Biochemist: The target is the bacterial XisI protein: MDKLEQYRGYIQQLLTEYAQPSSANSEIEKQFISDLVHDHYQLVYVGWKNRRRTYGCVLHLDIKDNKIWIQHDGTEIGIADELVKLGVPKADIVLAFHEPLVRQYTGFAVG

The starting minibinder is: SEEEERERRYAEHMIGAHAFADALPRYAFEDPDAAEVLRRVEELIREAQERFDATPAFERARQLAREHGLEEVWERAQEMARR

A model of the two together, with the target as the first chain:
């Protein structure tokens, strides 16, 4: 299987898992939104909590330059470590929410 | 060199501050006090970038965590950032 097809599969697996309801709160849902043509993958919260609009990004991952770019990671456990557990080398993961200078000190790829 | 040490310290403190900021939204959802801390930490991160000096932001974010009962959140965030 092509490396990038493997990465697409891992991303779909992880985002599907994080999309599962963690509570019985029926007024807030998680939506997995993807662009399979350009490799953009996003999980968002959307709904209402106590009459307040609730909307935000949980995860935003791209496949770009043959690597997984983590544009946003709102998970408690860290999505990069989950990708490593699935077999993605750190050299193929970019913590894109950090400025390029800072990325040099993360142990992951700079770009 | 001294420049390399400064850059490393900047990056390490930015990583730590970001880790705390990234851990806060789930608490901010339920707690206005945590939401205010998040706003403050985001400002500190921007200031650190402008100054290319993240030590004050890191120390202030740690202090905010202590002041607002978020010490365990801070420590967990730092542990996760080192992985």
């Amino acid at each position: 299987m092509d490396k990038l097809e493997q990465y697409r599969g891992y991303i779909q697996q992880l985002l599907t898992e994080y999309a599962q309801p963690s509570s019985a709160n029926s007024e807030i849902e998680k939506q997995f939104i993807s662009d399979l043509v350009h490799d953009h993958y996003q999980l968002v919260y959307v709904g209402w909590k106590n009459r307040r609009r609730t909307y935000g990004c949980v995860l935003h991952l791209d496949i770009k330059d043959n690597k997984i770019w983590i544009q946003h990671d709102g998970t408690e456990i860290g999505i990069a470590d989950e990708l490593v557990k699935l077999g993605v080398p750190k050299a193929d993961i970019v913590l894109a929410f950090h400025e390029p200078l800072v990325r040099q000190y993360t142990g992951f790829a700079v770009g | 060199s001294e420049e390399e040490e400064r850059e490393r310290r900047y990056a390490e403190h930015m990583i730590g501050a970001h880790a705390f900021a990234d851990a806060l939204p789930r608490y901010a959802f339920e707690d206005p006090d945590a939401a205010e801390v998040l706003r403050r930490v985001e400002e500190l991160i921007r200031e650190a970038q402008e100054r290319f000096d993240a030590t004050p932001a890191f120390e202030r974010a740690r202090q905010l965590a202590r002041e607002h009962g978020l010490e365990e959140v801070w420590e967990r965030a730092q542990e996760m950032a080192r992985r």

Structural biologist: Every structure and binding outcome here is a prediction from a modeled interface, not a measurement.

Biochemist: The first step makes R8K/E30N in the binder. R8 rests against target Y105, and E30 forms a salt bridge with target K49. What happens?

Structural biologist: Predicted binding is about the same, so the start remains the working design. K8 still meets Y105, while N30 hardly reaches K49, suggesting that this salt bridge is dispensable.

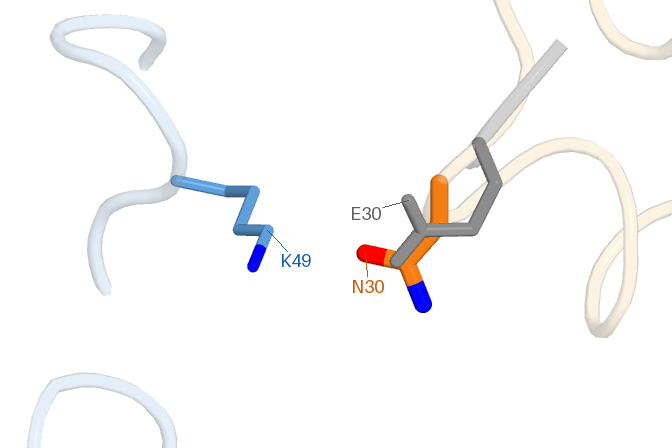
E30N beside target K49, with the old side chain gray, the new one orange and target residues blue. In every panel, a dashed line is a polar contact in that particular model; the text counts only contacts that most of the models share.

Biochemist: What about D22N/M80R? D22 grazes target D73 and F97, while M80, on binder helix 4, lies against target I77.

Structural biologist: The pair is expected to help greatly and enters the working design. R80 keeps I77 and hydrogen-bonds to the backbone of target E76, a residue that binder Y27 now also bonds to. N22 makes only light contact. Removing an acid and adding a base probably suits this acidic patch.

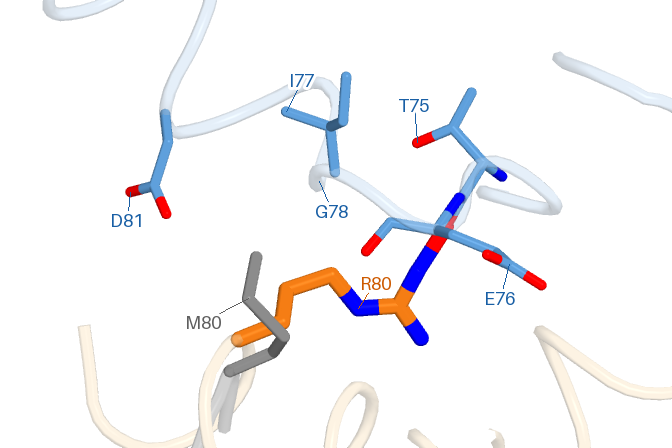
M80R with target T75, E76, I77, G78 and D81.

Biochemist: And N22D alone, where the asparagine skims target H72, D73, G74 and F97?

Structural biologist: That reversal is expected to hurt, so N22 stays. Aspartate also makes little contact, but D73 may repel it. Position 22 therefore seems to account for some of the previous gain.

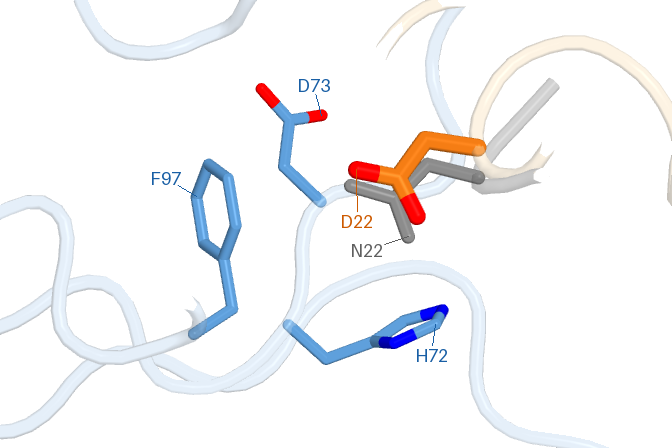
N22D near target H72, D73 and F97.

Biochemist: I15, on binder helix 1, sits against target V102, Y105 and T106. How does I15T fare?

Structural biologist: It is expected to hurt. Threonine only brushes target H98 and V102, and is probably too small and polar to cover this helical surface.

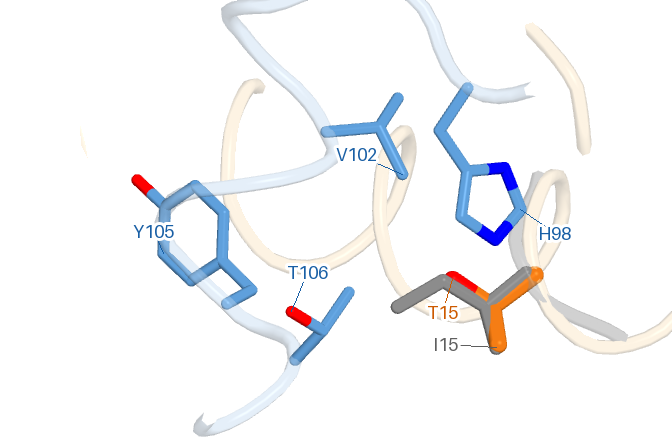
I15T among target H98, V102, Y105 and T106.

Biochemist: Next is Y10S/R80N. Y10 hydrogen-bonds to target E99 and lies against L101 and V102; R80 engages target E76 and I77.

Structural biologist: Together they are expected to hurt badly. S10 has no stable contact, and N80 keeps the bond to the E76 backbone but loses the packing. Both shorter side chains probably leave surface uncovered, though their effects cannot be separated.

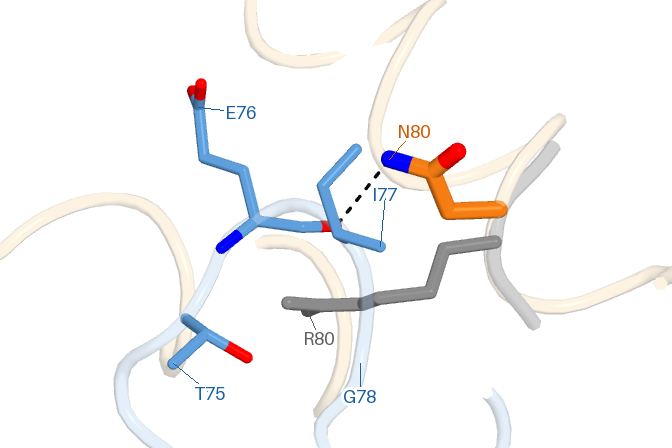
R80N with target T75, E76, I77 and G78.

Biochemist: What of R8L/A11E? Both original residues touch target Y105, and A11 also meets V102.

Structural biologist: This is expected to hurt severely. The binder no longer has a reliably predicted placement, so its new contacts are unknown. My guess is that a charged glutamate cannot fit where alanine sits snugly, but L8 may contribute.

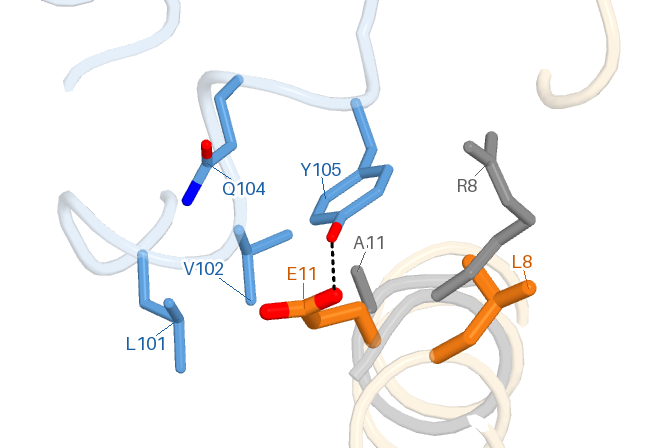
R8L/A11E beside target L101, V102, Q104 and Y105.

Biochemist: E7 lies against target L101 and hydrogen-bonds to Y105, while M14 grazes target H98, E99 and V102. What does E7L/M14H do?

Structural biologist: It is expected to hurt considerably. L7 keeps the packing without the hydrogen bond. H14 settles against V102, while binder Y10 and I15 lose some contact. The missing bond or disturbance from histidine could be responsible.

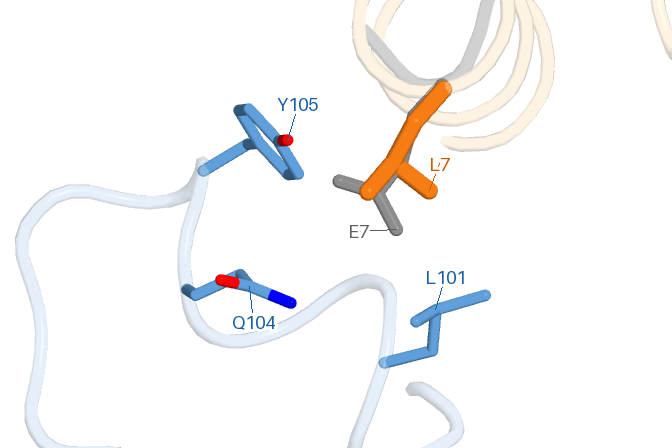
E7L with target L101, Q104 and Y105.

Biochemist: How about N22S, given the asparagine's light contact around target D73 and G74?

Structural biologist: Serine is expected to help, and it joins the working design. It hydrogen-bonds to the backbone of target D73 and T75, while binder A23 and P25 come against target E76 and G74, respectively. A small polar residue probably lets the helix nestle against this loop.

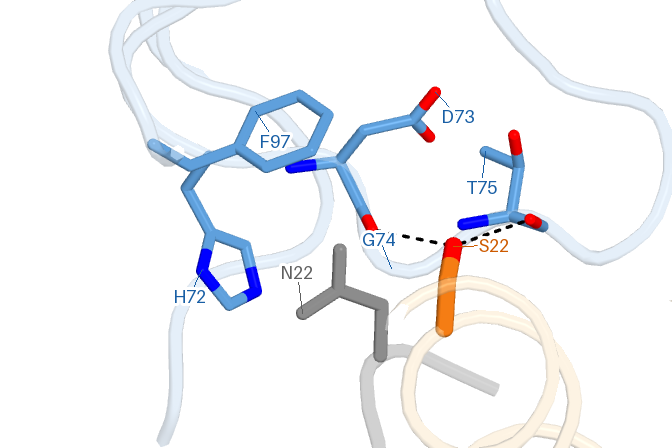
N22S among target H72, D73, G74, T75 and F97.

Biochemist: Then comes I15L/Y27K. I15 covers target V102, Y105 and T106, and Y27 hydrogen-bonds to target E76.

Structural biologist: The combination is expected to hurt greatly. Leucine retains those partners, but K27 makes no lasting contact, and binder R26 loses its salt bridge to E76. That points tentatively to position 27: a positive charge near an acid does not guarantee pairing.

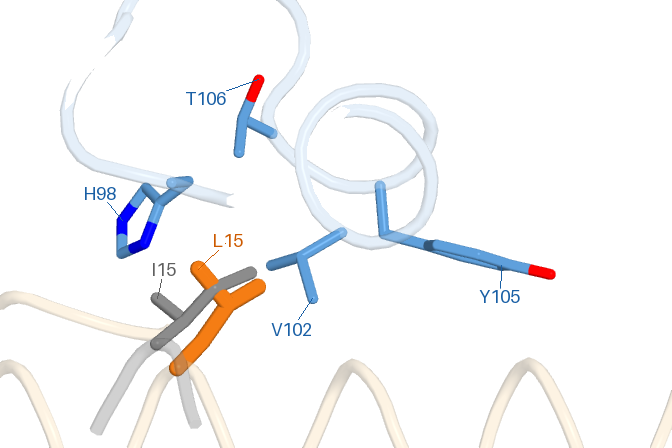
I15L with target H98, V102, Y105 and T106.

Biochemist: V73, on binder helix 4, only just reaches target E76. What about V73A?

Structural biologist: It is expected to hurt. Alanine has no steady target contact, but so small a loss hardly explains the result. Valine may support the binder's own fold.

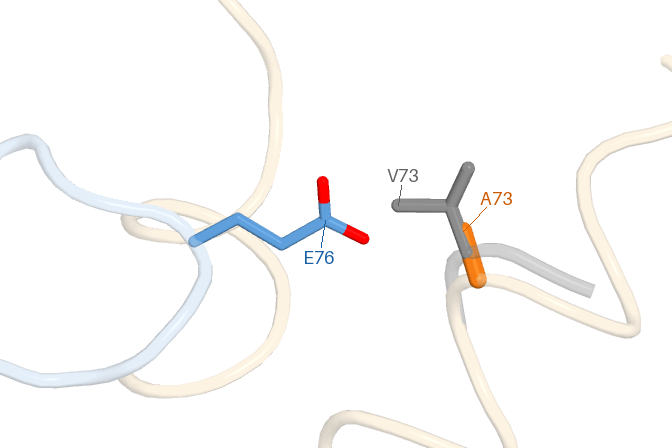
V73A near target E76.

Biochemist: Y10R/Y27F replaces the tyrosines bonded to target E99 and E76, respectively. What is the prediction?

Structural biologist: These substitutions are expected to hurt a great deal. R10 forms a salt bridge with E99 but leaves target L101 and V102, and F27, lacking the hydroxyl, loses E76. The new charge pair apparently cannot cover those losses.

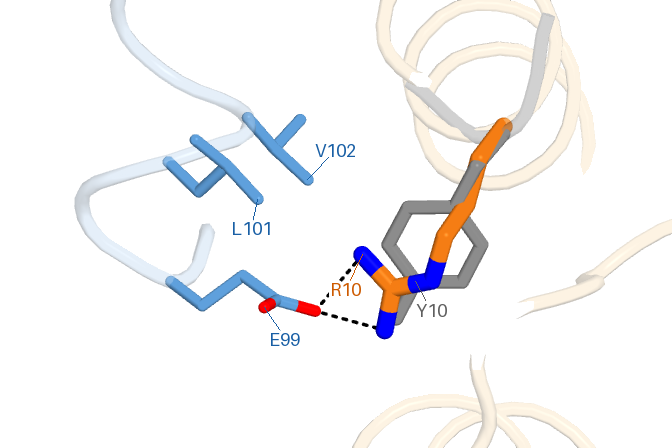
Y10R with target E99, L101 and V102.

Biochemist: And F52G, in a binder loop that leans on target L101?

Structural biologist: Little change is expected, and the working design keeps F52. Glycine gives up the contact, which suggests it is peripheral.

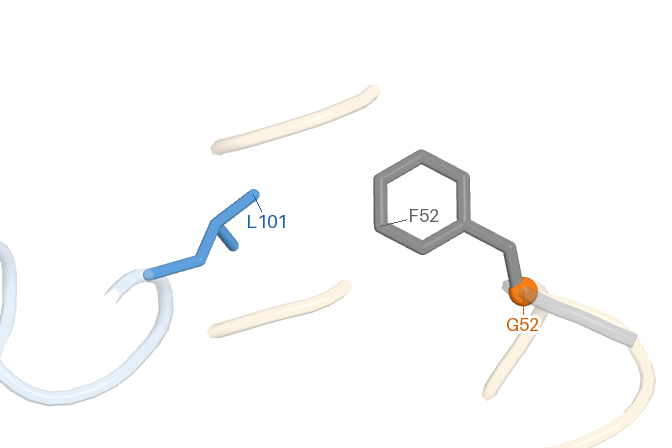
F52G beside target L101.

Biochemist: S22 bonds to the target backbone at D73 and T75, and R80 has both a backbone bond and a salt bridge to target E76. How does S22Q/R80K compare?

Structural biologist: It is expected to hurt. Q22 rests on target D73 and F97 without serine's bonds. K80 bonds to the T75 backbone and still touches target I77, but loses E76. Either change could explain the cost.

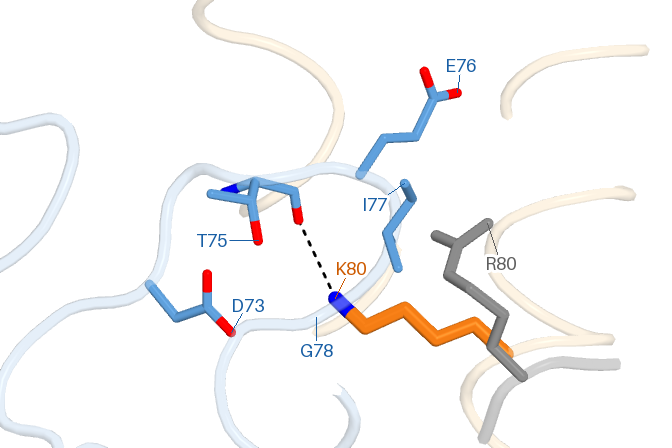
R80K with target D73, T75, E76, I77 and G78.

Biochemist: What about Y10M/V73I? Y10 spans target E99, L101 and V102, and V73 skims target E76.

Structural biologist: That step is expected to hurt substantially. I73 behaves much like valine, whereas M10 merely brushes E99. Losing tyrosine's ring and hydroxyl is the likelier cause.

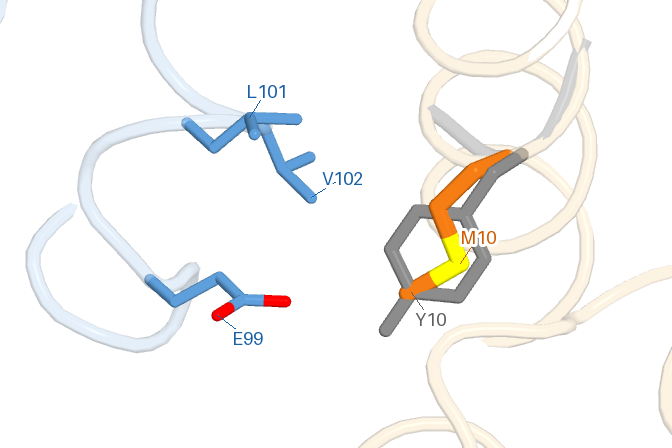
Y10M near target E99, L101 and V102.

Biochemist: In E7W/I15V, the glutamate touches target L101 and Y105, and the isoleucine touches target V102, Y105 and T106. What follows?

Structural biologist: The pair is expected to hurt. W7 keeps only L101, and the shorter V15 makes just glancing contacts. Both let go of Y105, which plausibly matters.

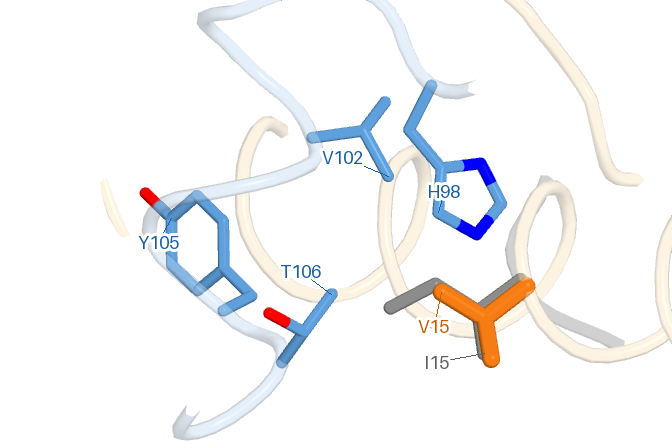
I15V among target H98, V102, Y105 and T106.

Biochemist: H18 lies against target H98, and P25 against target G74. What does H18W/P25S bring?

Structural biologist: Predicted binding stays level, so neither is kept. W18 adds target F97 and S25 retains G74, but binder R26 and E30 lose their salt bridges. The gains and losses may cancel.

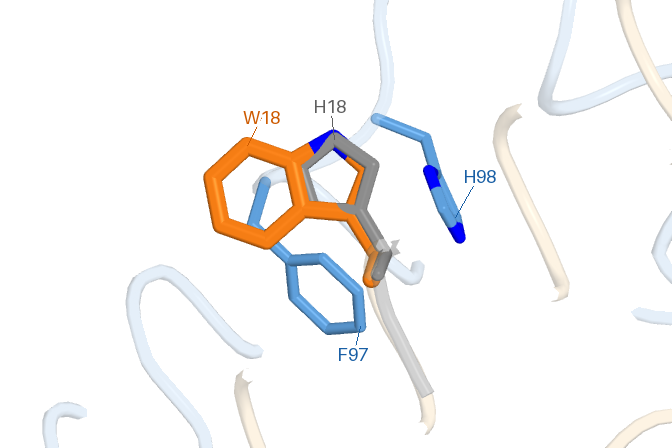
H18W beside target F97 and H98.

Biochemist: And R8N/Y10R, with R8 on target Y105 and Y10 across target E99, L101 and V102?

Structural biologist: This is expected to hurt markedly. N8 still touches Y105, while R10 again pairs with E99 at the expense of the nonpolar contacts. Every Y10 replacement so far points the same way, although each comes with another substitution.

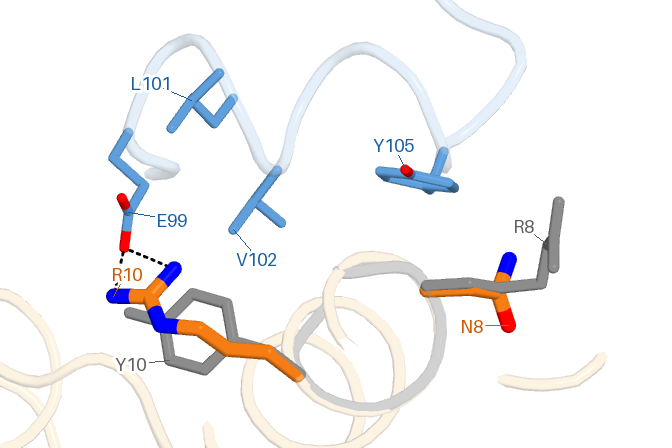
R8N/Y10R with target E99, L101, V102 and Y105.

Biochemist: What about P25G/R26M? P25 touches target G74, and R26 forms a salt bridge with target E76.

Structural biologist: The two are expected to help and are carried forward. G25 scarcely meets G74, but M26 makes a backbone-to-backbone hydrogen bond with it and reaches Y45 and V58 on the target's strands. Binder F29 gains target G56 and V58. Added nonpolar packing probably outweighs the lost salt bridge, and removing proline may let the backbone adjust.

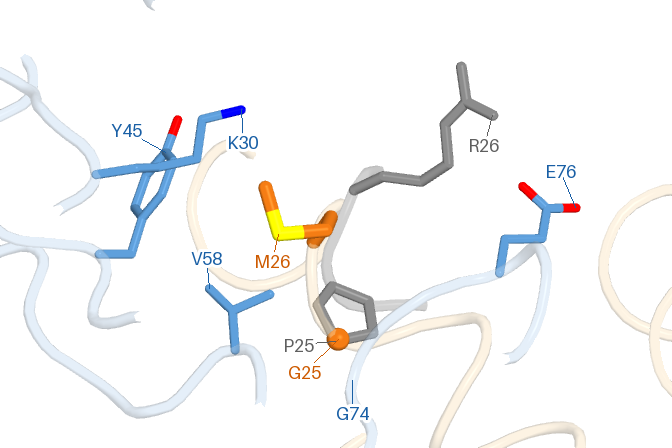
P25G/R26M with target K30, Y45, V58, G74 and E76.

Biochemist: E7 hydrogen-bonds to target Y105, and S22 to the target backbone at D73 and T75. How does E7R/S22D fare?

Structural biologist: It is expected to hurt. R7 hardly reaches Y105. D22 keeps the backbone bond to T75 but loses the one to D73 and puts its negative charge beside that acid. Repulsion would fit the earlier N22D result, though R7 may share the cost.

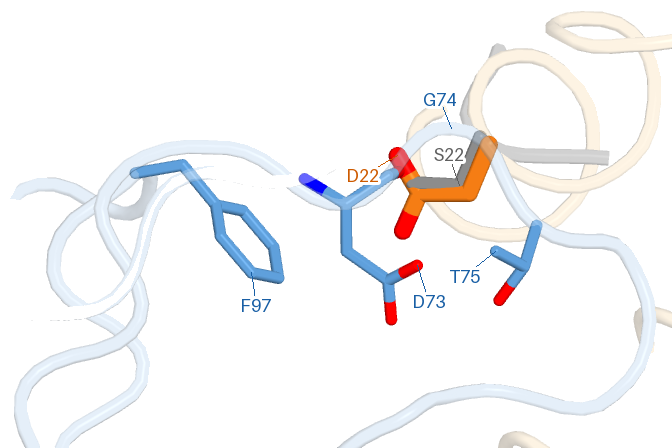
S22D near target D73, G74, T75 and F97.

Biochemist: Which design comes out best overall?

Structural biologist: The one carrying D22S/P25G/R26M/M80R relative to the start. It is predicted to bind far better, with a confidently modeled interface: SEEEERERRYAEHMIGAHAFASALGMYAFEDPDAAEVLRRVEELIREAQERFDATPAFERARQLAREHGLEEVWERAQERARR

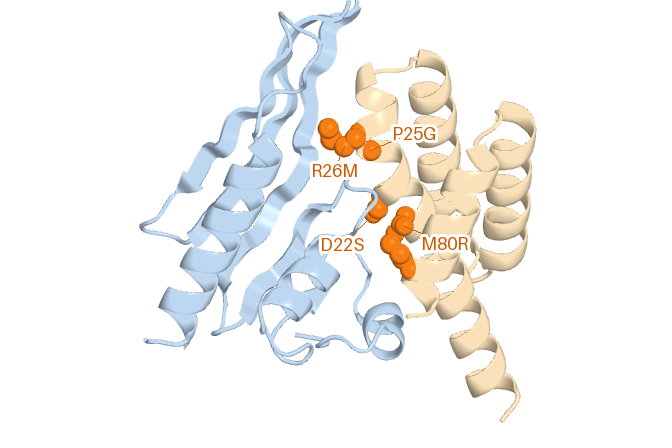
The final complex, with the target pale blue, the binder pale orange and side chains that differ from the start as orange spheres.

Biochemist: So what does this target want from a binder?

Structural biologist: The predictions favor a long helix that covers three neighboring surfaces. Against target E99, L101, V102 and Y105, they favor a tyrosine at binder position 10 that both packs and hydrogen-bonds, a small A11, a bulky nonpolar I15 and a hydrogen-bonding E7. Along target D73 to I77, they favor a small polar S22, the hydroxyl of Y27 and a long, positive R80 reaching from helix 4, with V73 retained. Over target Y45 and V58, they favor nonpolar M26 and F29, accompanied by G25.

Binder positions 18, 30 and 52 look more tolerant, as does lysine at 8. The predictions disfavor an acid at 22, a smaller residue at 15 and, on the evidence of paired substitutions only, a large charged residue at 11 or the loss of either interface tyrosine.